# Designing a minibinder against RidA

The target is the enamine deaminase RidA from Sphingomonadales.

Target sequence: MPLEGSSTPFSEAVQAGDTLYLAGKLGTAADGSGLVPGGIEAETRRAMERIGETLAKYDLTHDAIVKCTVWLADIGDFAAFNSVYRTFFKEGRYPARSTMAVKDLAAGAAIEIECMAWNPQG

Starting binder sequence: QYVPGLFKSEESARSFFEYFLEYVEEQGLDVPLEEALRYFLRDEHIHLANDEDFQQVYESFEIFANQ

Modelled complex:
């Protein structure tokens, strides 16, 4: 997990052509204290909020997202994850998506979300 | 009633399988439930690492369905 001030070998976001590629996000608290409490729903909401914060630096909103990849440490969280995730998009205008069932995620997270956005340059 | 690993609790497994059964009903599927589960995972774009993980999910479903 990248932390503020870390020298990790990856970027928060990269613009290539008309596409903005975002690093994966966990549901971590803004104060650096670790995962937000509340399990899958809280972590999903927080991860999606963090994605939105990165998008805002490029004057974008979640509406610009065209594809997401999702990792779940508990595949049984799929319905609860969906219930929160869908609230960030307009009905009928959801991005492409793949969801991976994994054994574990960093910091014991329930979810990690990685998205790509349309950001035409001109 | 769950297979440790991909499901972390009985509650999460129950939630998953209730969601799967809604899919089966909505699609009107008339195939063995193991095959229906494969269709559900593909339609929802839910990826498992390998066939062993799939069999563990299906075994958990059989336990759930027999309760």
């Amino acid at each position: 997990m990248p932390l503020e001030g870390s020298s990790t070998p990856f970027s928060e976001a990269v613009q290539a052509g008309d596409t903005l590629y975002l690093a994966g996000k966990l549901g971590t608290a803004a104060d650096g204290s670790g995962l937000v409490p509340g399990g899958i729903e809280a972590e999903t909401r927080r991860a999606m909020e963090r994605i939105g914060e990165t998008l805002a630096k490029y004057d974008l909103t979640h509406d610009a997202i065209v594809k997401c990849t999702v990792w779940l440490a508990d595949i049984g969280d799929f319905a609860a994850f969906n219930s929160v995730y869908r609230t960030f998009f307009k009905e009928g205008r959801y991005p492409a998506r793949s969801t991976m069932a994994v054994k574990d995620l960093a910091a014991g997270a329930a979810i990690e979300i990685e998205c790509m956005a349309w950001n035409p340059q001109g | 009633q769950y297979v440790p690993g991909l499901f972390k609790s009985e509650e999460s497994a129950r939630s998953f399988f209730e969601y799967f059964l809604e899919y089966v009903e909505e699609q009107g599927l008339d195939v063995p439930l193991e095959e229906a589960l494969r269709y559900f995972l593909r339609d929802e774009h839910i990826h498992l690492a390998n066939d062993e993980d799939f069999q563990q999910v299906y075994e958990s479903f059989e336990i759930f369905a027999n309760q």

All structures here are computer models, and every change in binding is a prediction that has not been tested by experiment.

1. The first design mutates the binder from S to E at position 12, and predicted affinity falls sharply. In the starting design, S12 sits in the first helix, where it hydrogen bonds to the target's D74 and rests against G76. With glutamate there, the binder cannot be placed reliably on the target. A longer, negatively charged side chain probably fits badly beside an aspartate. The starting design remains the current lead.

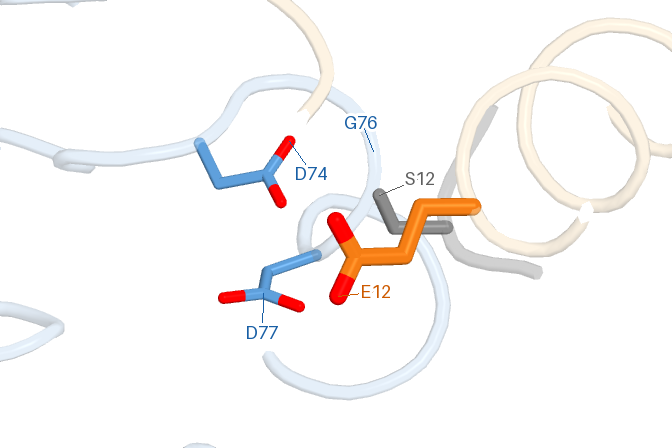
S to E at binder position 12, with the old side chain in gray, the new one in orange and target residues D74, G76 and D77 in blue. These views use one predicted model apiece and draw its polar contacts as dashes; the text goes by what most predictions agree on, which may be fewer bonds.

2. Changing H to Y at position 47, in a binder loop, leaves predicted affinity about level. Both rings lie against the target's S98 and M100, and both residues form backbone hydrogen bonds with its T99 and A101. Those bonds to the target's strand need no particular side chain, which may explain the tolerance. The mutation is not kept.

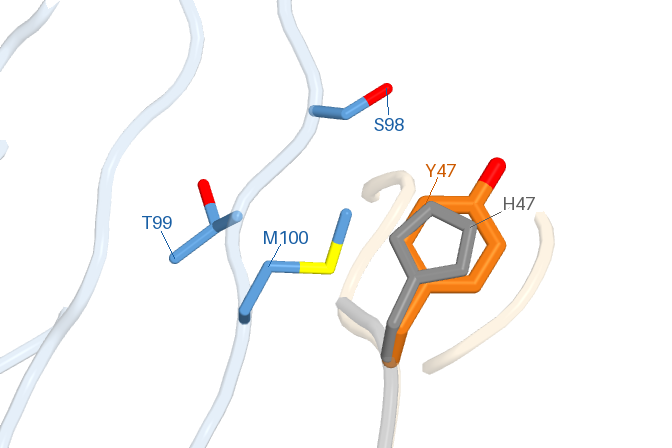
H to Y at binder position 47, beside target residues S98, T99 and M100.

3. With S to D at position 12, the design is a poorer predicted binder than the current lead. Aspartate is shorter than glutamate and the setback is smaller, but again no dependable model of the complex emerges. Both mutations swap a hydroxyl that can donate a hydrogen bond to the target's D74 for a charge likely to repel it.

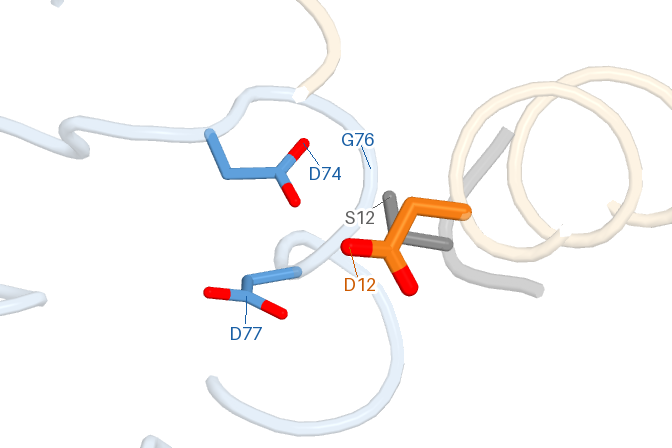
S to D at binder position 12, near target residues D74, G76 and D77.

4. Next comes H to T at position 45, which is about even by the score. This loop residue keeps its backbone hydrogen bond to the target's T99, and threonine adds contacts with R97 and S98 on the same strand. The binder's H47 also gains a hydrogen bond to the target's S98. The extra contacts bring no clear predicted benefit, so histidine stays.

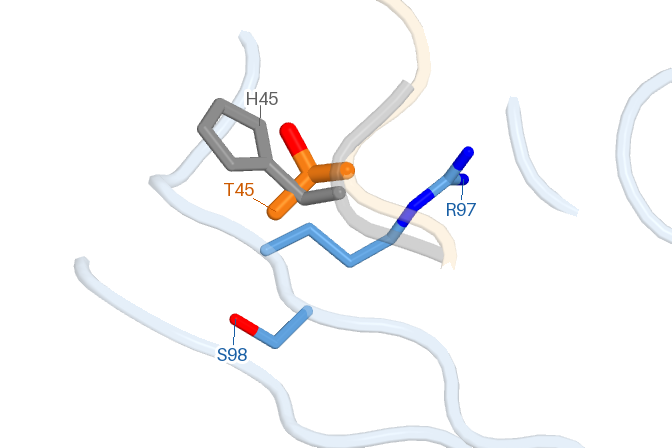
H to T at binder position 45, with target residues R97 and S98.

5. Mutating F to L at position 7 gives a predicted gain. In this binder loop, phenylalanine touches the target's I75 and G76, whereas leucine touches only I75. Elsewhere, the binder's H47 loses contact with the target's S98. The contacts alone do not explain the improvement, though a smaller hydrophobic side chain may settle more comfortably against I75. This design becomes the current lead.

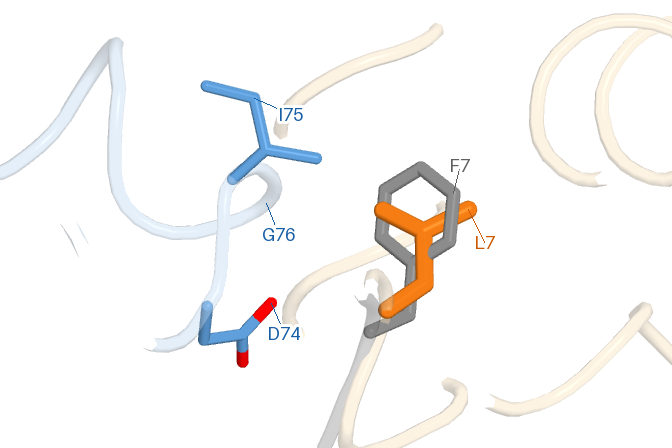
F to L at binder position 7, alongside target residues D74, I75 and G76.

6. Building on that design, L to W at position 6 brings a large predicted loss. Leucine in this loop contacts the target's A101 and makes a backbone hydrogen bond with I75. Tryptophan leans on I75 but gives up both interactions. The binder's S12 also switches its hydrogen bond from target D74 to D77, binder K8 loses one to the backbone of target K103, and binder L48 comes into contact with target I75. The bulky ring appears to push the interface out of alignment.

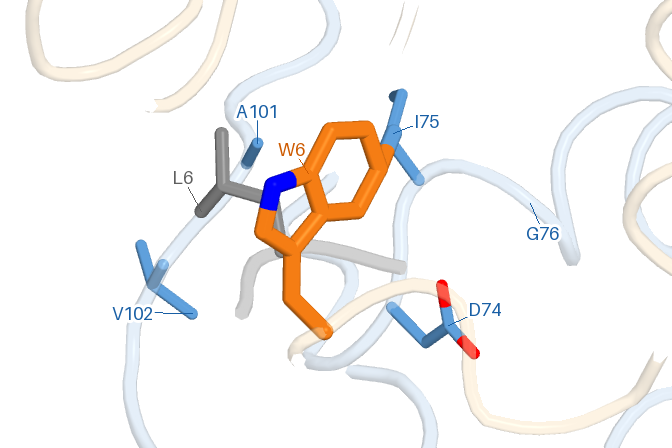
L to W at binder position 6, among target residues D74, I75, G76, A101 and V102.

7. In the binder's second helix, E to Y at position 44 makes no appreciable difference to predicted affinity. Glutamate already lies against the target's F78, and tyrosine does the same. Pairing two aromatic rings can be favorable, but here it seems to offer no more than glutamate's carbon chain does. The current lead is unchanged.

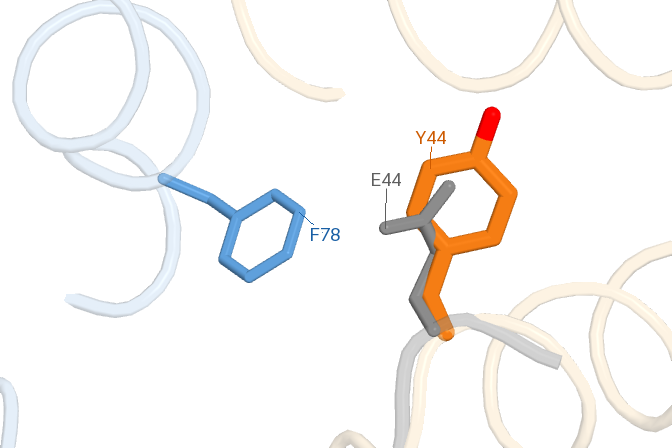
E to Y at binder position 44, next to target residue F78.

8. The design with L to I at position 6 is a better predicted binder. Isoleucine preserves the backbone hydrogen bond with the target's I75 and shifts its side-chain contact from A101 to I75 itself. Because it branches closer to the backbone than leucine, it may fit this hydrophobic neighbor more snugly. The binder's K8 loses its hydrogen bond to the backbone of target K103, apparently an affordable cost. The current lead now carries I6 and L7.

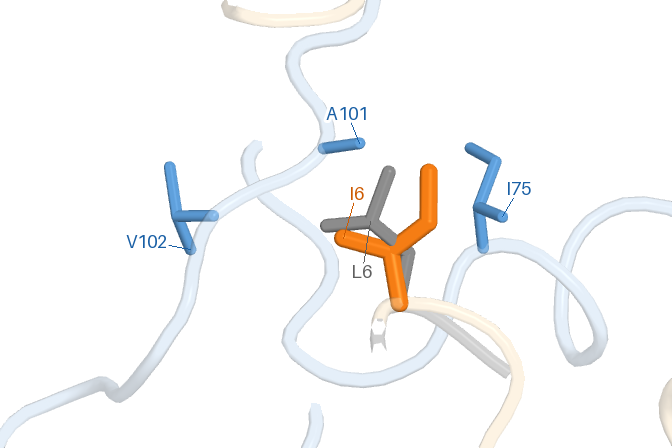
L to I at binder position 6, with target residues I75, A101 and V102.

9. Mutating L to F at position 7 restores the starting residue, and the result is far inferior by the score. Phenylalanine again reaches the target's G76 as well as I75, but the binder's neighboring I6 loses its backbone hydrogen bond with I75. That bond coexists with F7 in the starting design, so the ring may be harder to accommodate beside isoleucine than beside leucine. L7 stays.

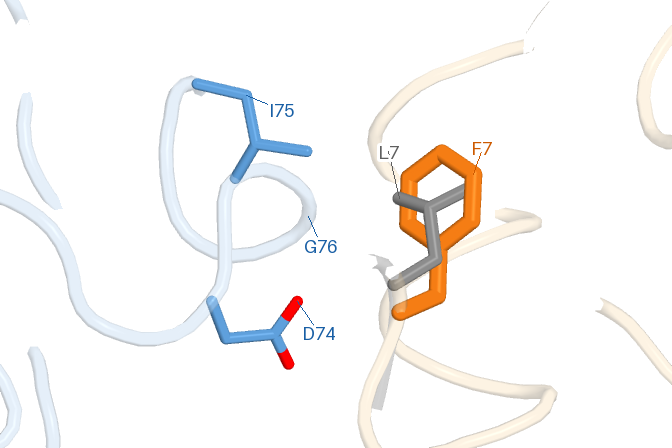
L to F at binder position 7, beside target residues D74, I75 and G76.

10. The mutation H to Y at position 47 returns, now on the current lead, and predicted affinity holds steady. Tyrosine keeps the backbone hydrogen bonds to the target's T99 and A101 and the contact with M100, while adding one with S98. Binder I6 also reaches target A101, and binder K8 bonds to the backbone of target K103. These additions seem to count for little, and the mutation is set aside.

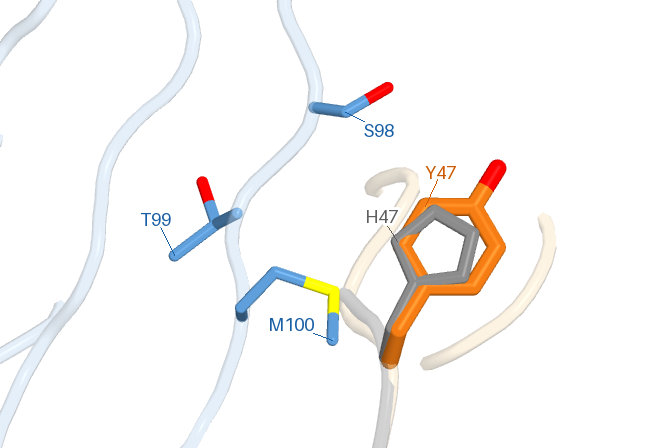
H to Y at binder position 47, near target residues S98, T99 and M100.

11. Changing I to L at position 46 makes a much poorer predicted binder. From its loop, isoleucine touches both I75 and F78 on the target's helix. Leucine keeps F78 but trades I75 for T99. Meanwhile, the binder's F16 loses contact with target F78, and its L48 meets target I75. The two side chains are the same size, so the position of the branch probably matters to how this hydrophobic cluster fits together.

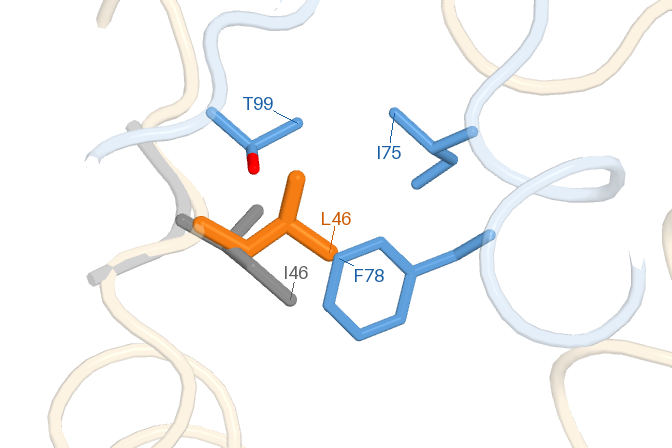
I to L at binder position 46, among target residues I75, F78 and T99.

12. With S to T at position 12, predicted affinity falls. Threonine retains the hydrogen bond to the target's D74 and the contact with G76, and it also presses against D74. The binder's K8 even gains hydrogen bonds to the target backbone at A73 and K103. No lost contact accounts for the result, although the extra methyl group may crowd a site that suits serine.

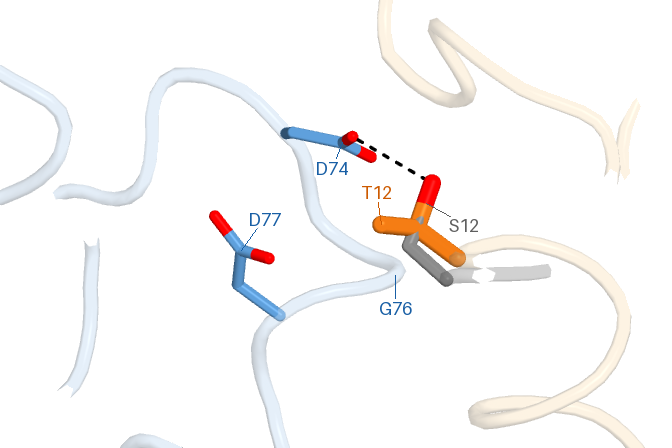
S to T at binder position 12, with target residues D74, G76 and D77.

13. Reversing a charge in the binder's loop, K to E at position 8, causes a large predicted loss. The contacts look the same, as either residue touches the target's D74 and hydrogen bonds to it through the backbone. Electrostatics is the likely explanation. Lysine complements the target's acidic D74 and nearby D77, while glutamate brings another negative charge to that patch.

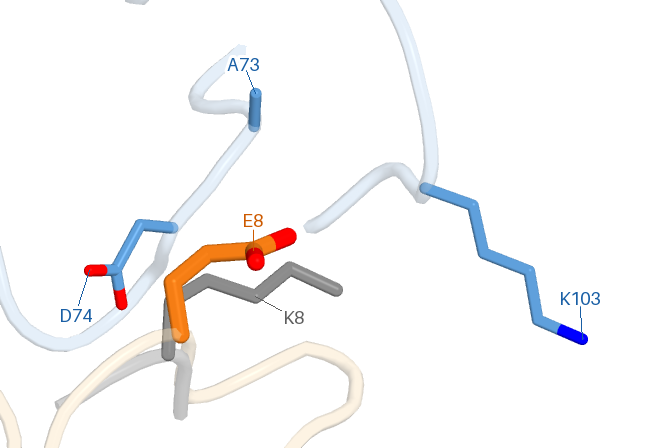
K to E at binder position 8, alongside target residues A73, D74 and K103.

14. The design carrying S to N at position 9 is inferior by the score. Serine in this loop only grazes the target's D74, while asparagine hydrogen bonds to it. Binder I6 gains contact with target A101, and binder K8 bonds to the target backbone at A73 and K103. However, I6 loses its backbone hydrogen bond with target I75, which may outweigh everything gained.

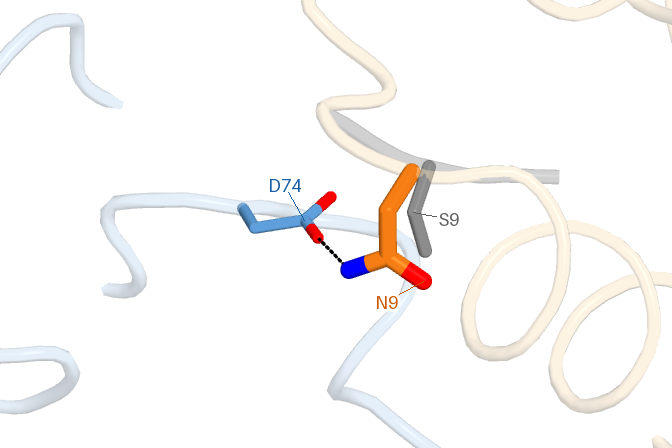
S to N at binder position 9, next to target residue D74.

15. Mutating H to E at position 47 produces neither a clear predicted gain nor a loss. Glutamate maintains the backbone hydrogen bonds with the target's T99 and A101 and still lies against M100. Binder I6 adds contacts with target A101 and V102, and binder K8 bonds to the backbone of target A73. Histidine, tyrosine and glutamate fare alike, suggesting that position 47 works mainly through its backbone. The current lead keeps histidine.

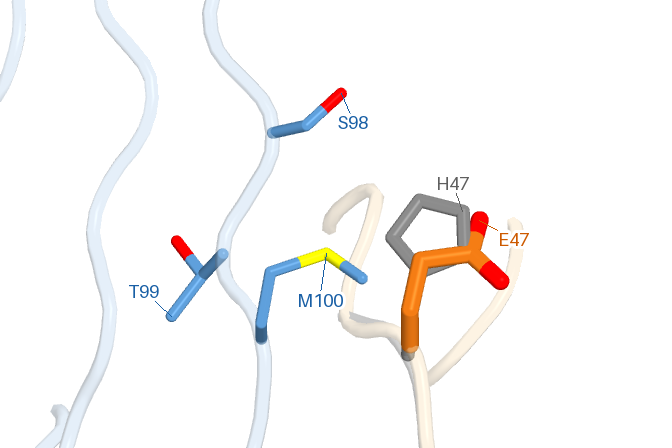
H to E at binder position 47, beside target residues S98, T99 and M100.

16. After I to F at position 6, predicted affinity falls steeply. Phenylalanine touches both I75 and A101 on the target, but the backbone hydrogen bond with I75 disappears. Tryptophan at this position loses the same bond, so an aromatic ring is probably too bulky to let the two backbones meet properly.

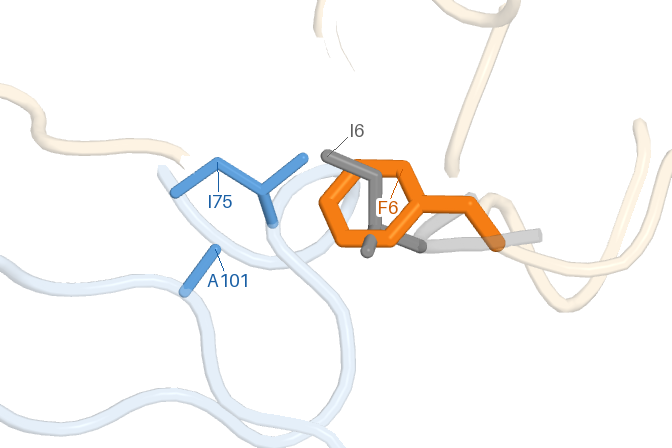
I to F at binder position 6, with target residues I75 and A101.

The best predicted binder overall is design 8, which combines F to L at position 7 with L to I at position 6. It is far superior to the starting design by the score, and its interface is modeled with confidence.

Final binder sequence: QYVPGILKSEESARSFFEYFLEYVEEQGLDVPLEEALRYFLRDEHIHLANDEDFQQVYESFEIFANQ

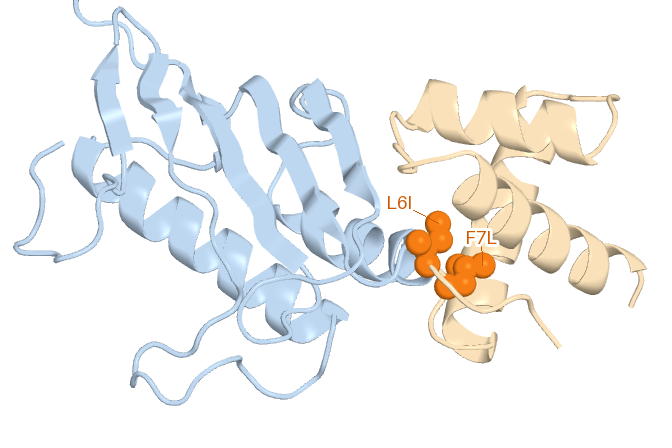
The whole final complex, with the target in pale blue, the binder in pale orange and the side chains that differ from the start as orange spheres.

The predictions favor a binder that fits closely around the target's hydrophobic I75 and F78. Binder I6 and L7 meet I75, and both positions prefer aliphatic side chains to aromatic rings. Binder F16 and I46 each span I75 and F78, and even leucine is a poor substitute at position 46. The binder's Y19, never varied here, adds a ring against target F78 and A79 and a hydrogen bond to N82.

Beside the target's acidic D74, the models favor a small serine at binder position 12 and a positive lysine at position 8. Binder positions 45 and 47 hold the target's strand through backbone hydrogen bonds and tolerate the substitutions tried, as does position 44 against target F78.

The changes to avoid, by these predictions, are negative charge at binder positions 8 and 12, extra bulk at 6, 7 and 12, and anything that disturbs the backbone hydrogen bond between binder position 6 and target I75. Every design seen to lose that bond is a poorer predicted binder, even when it gains other contacts.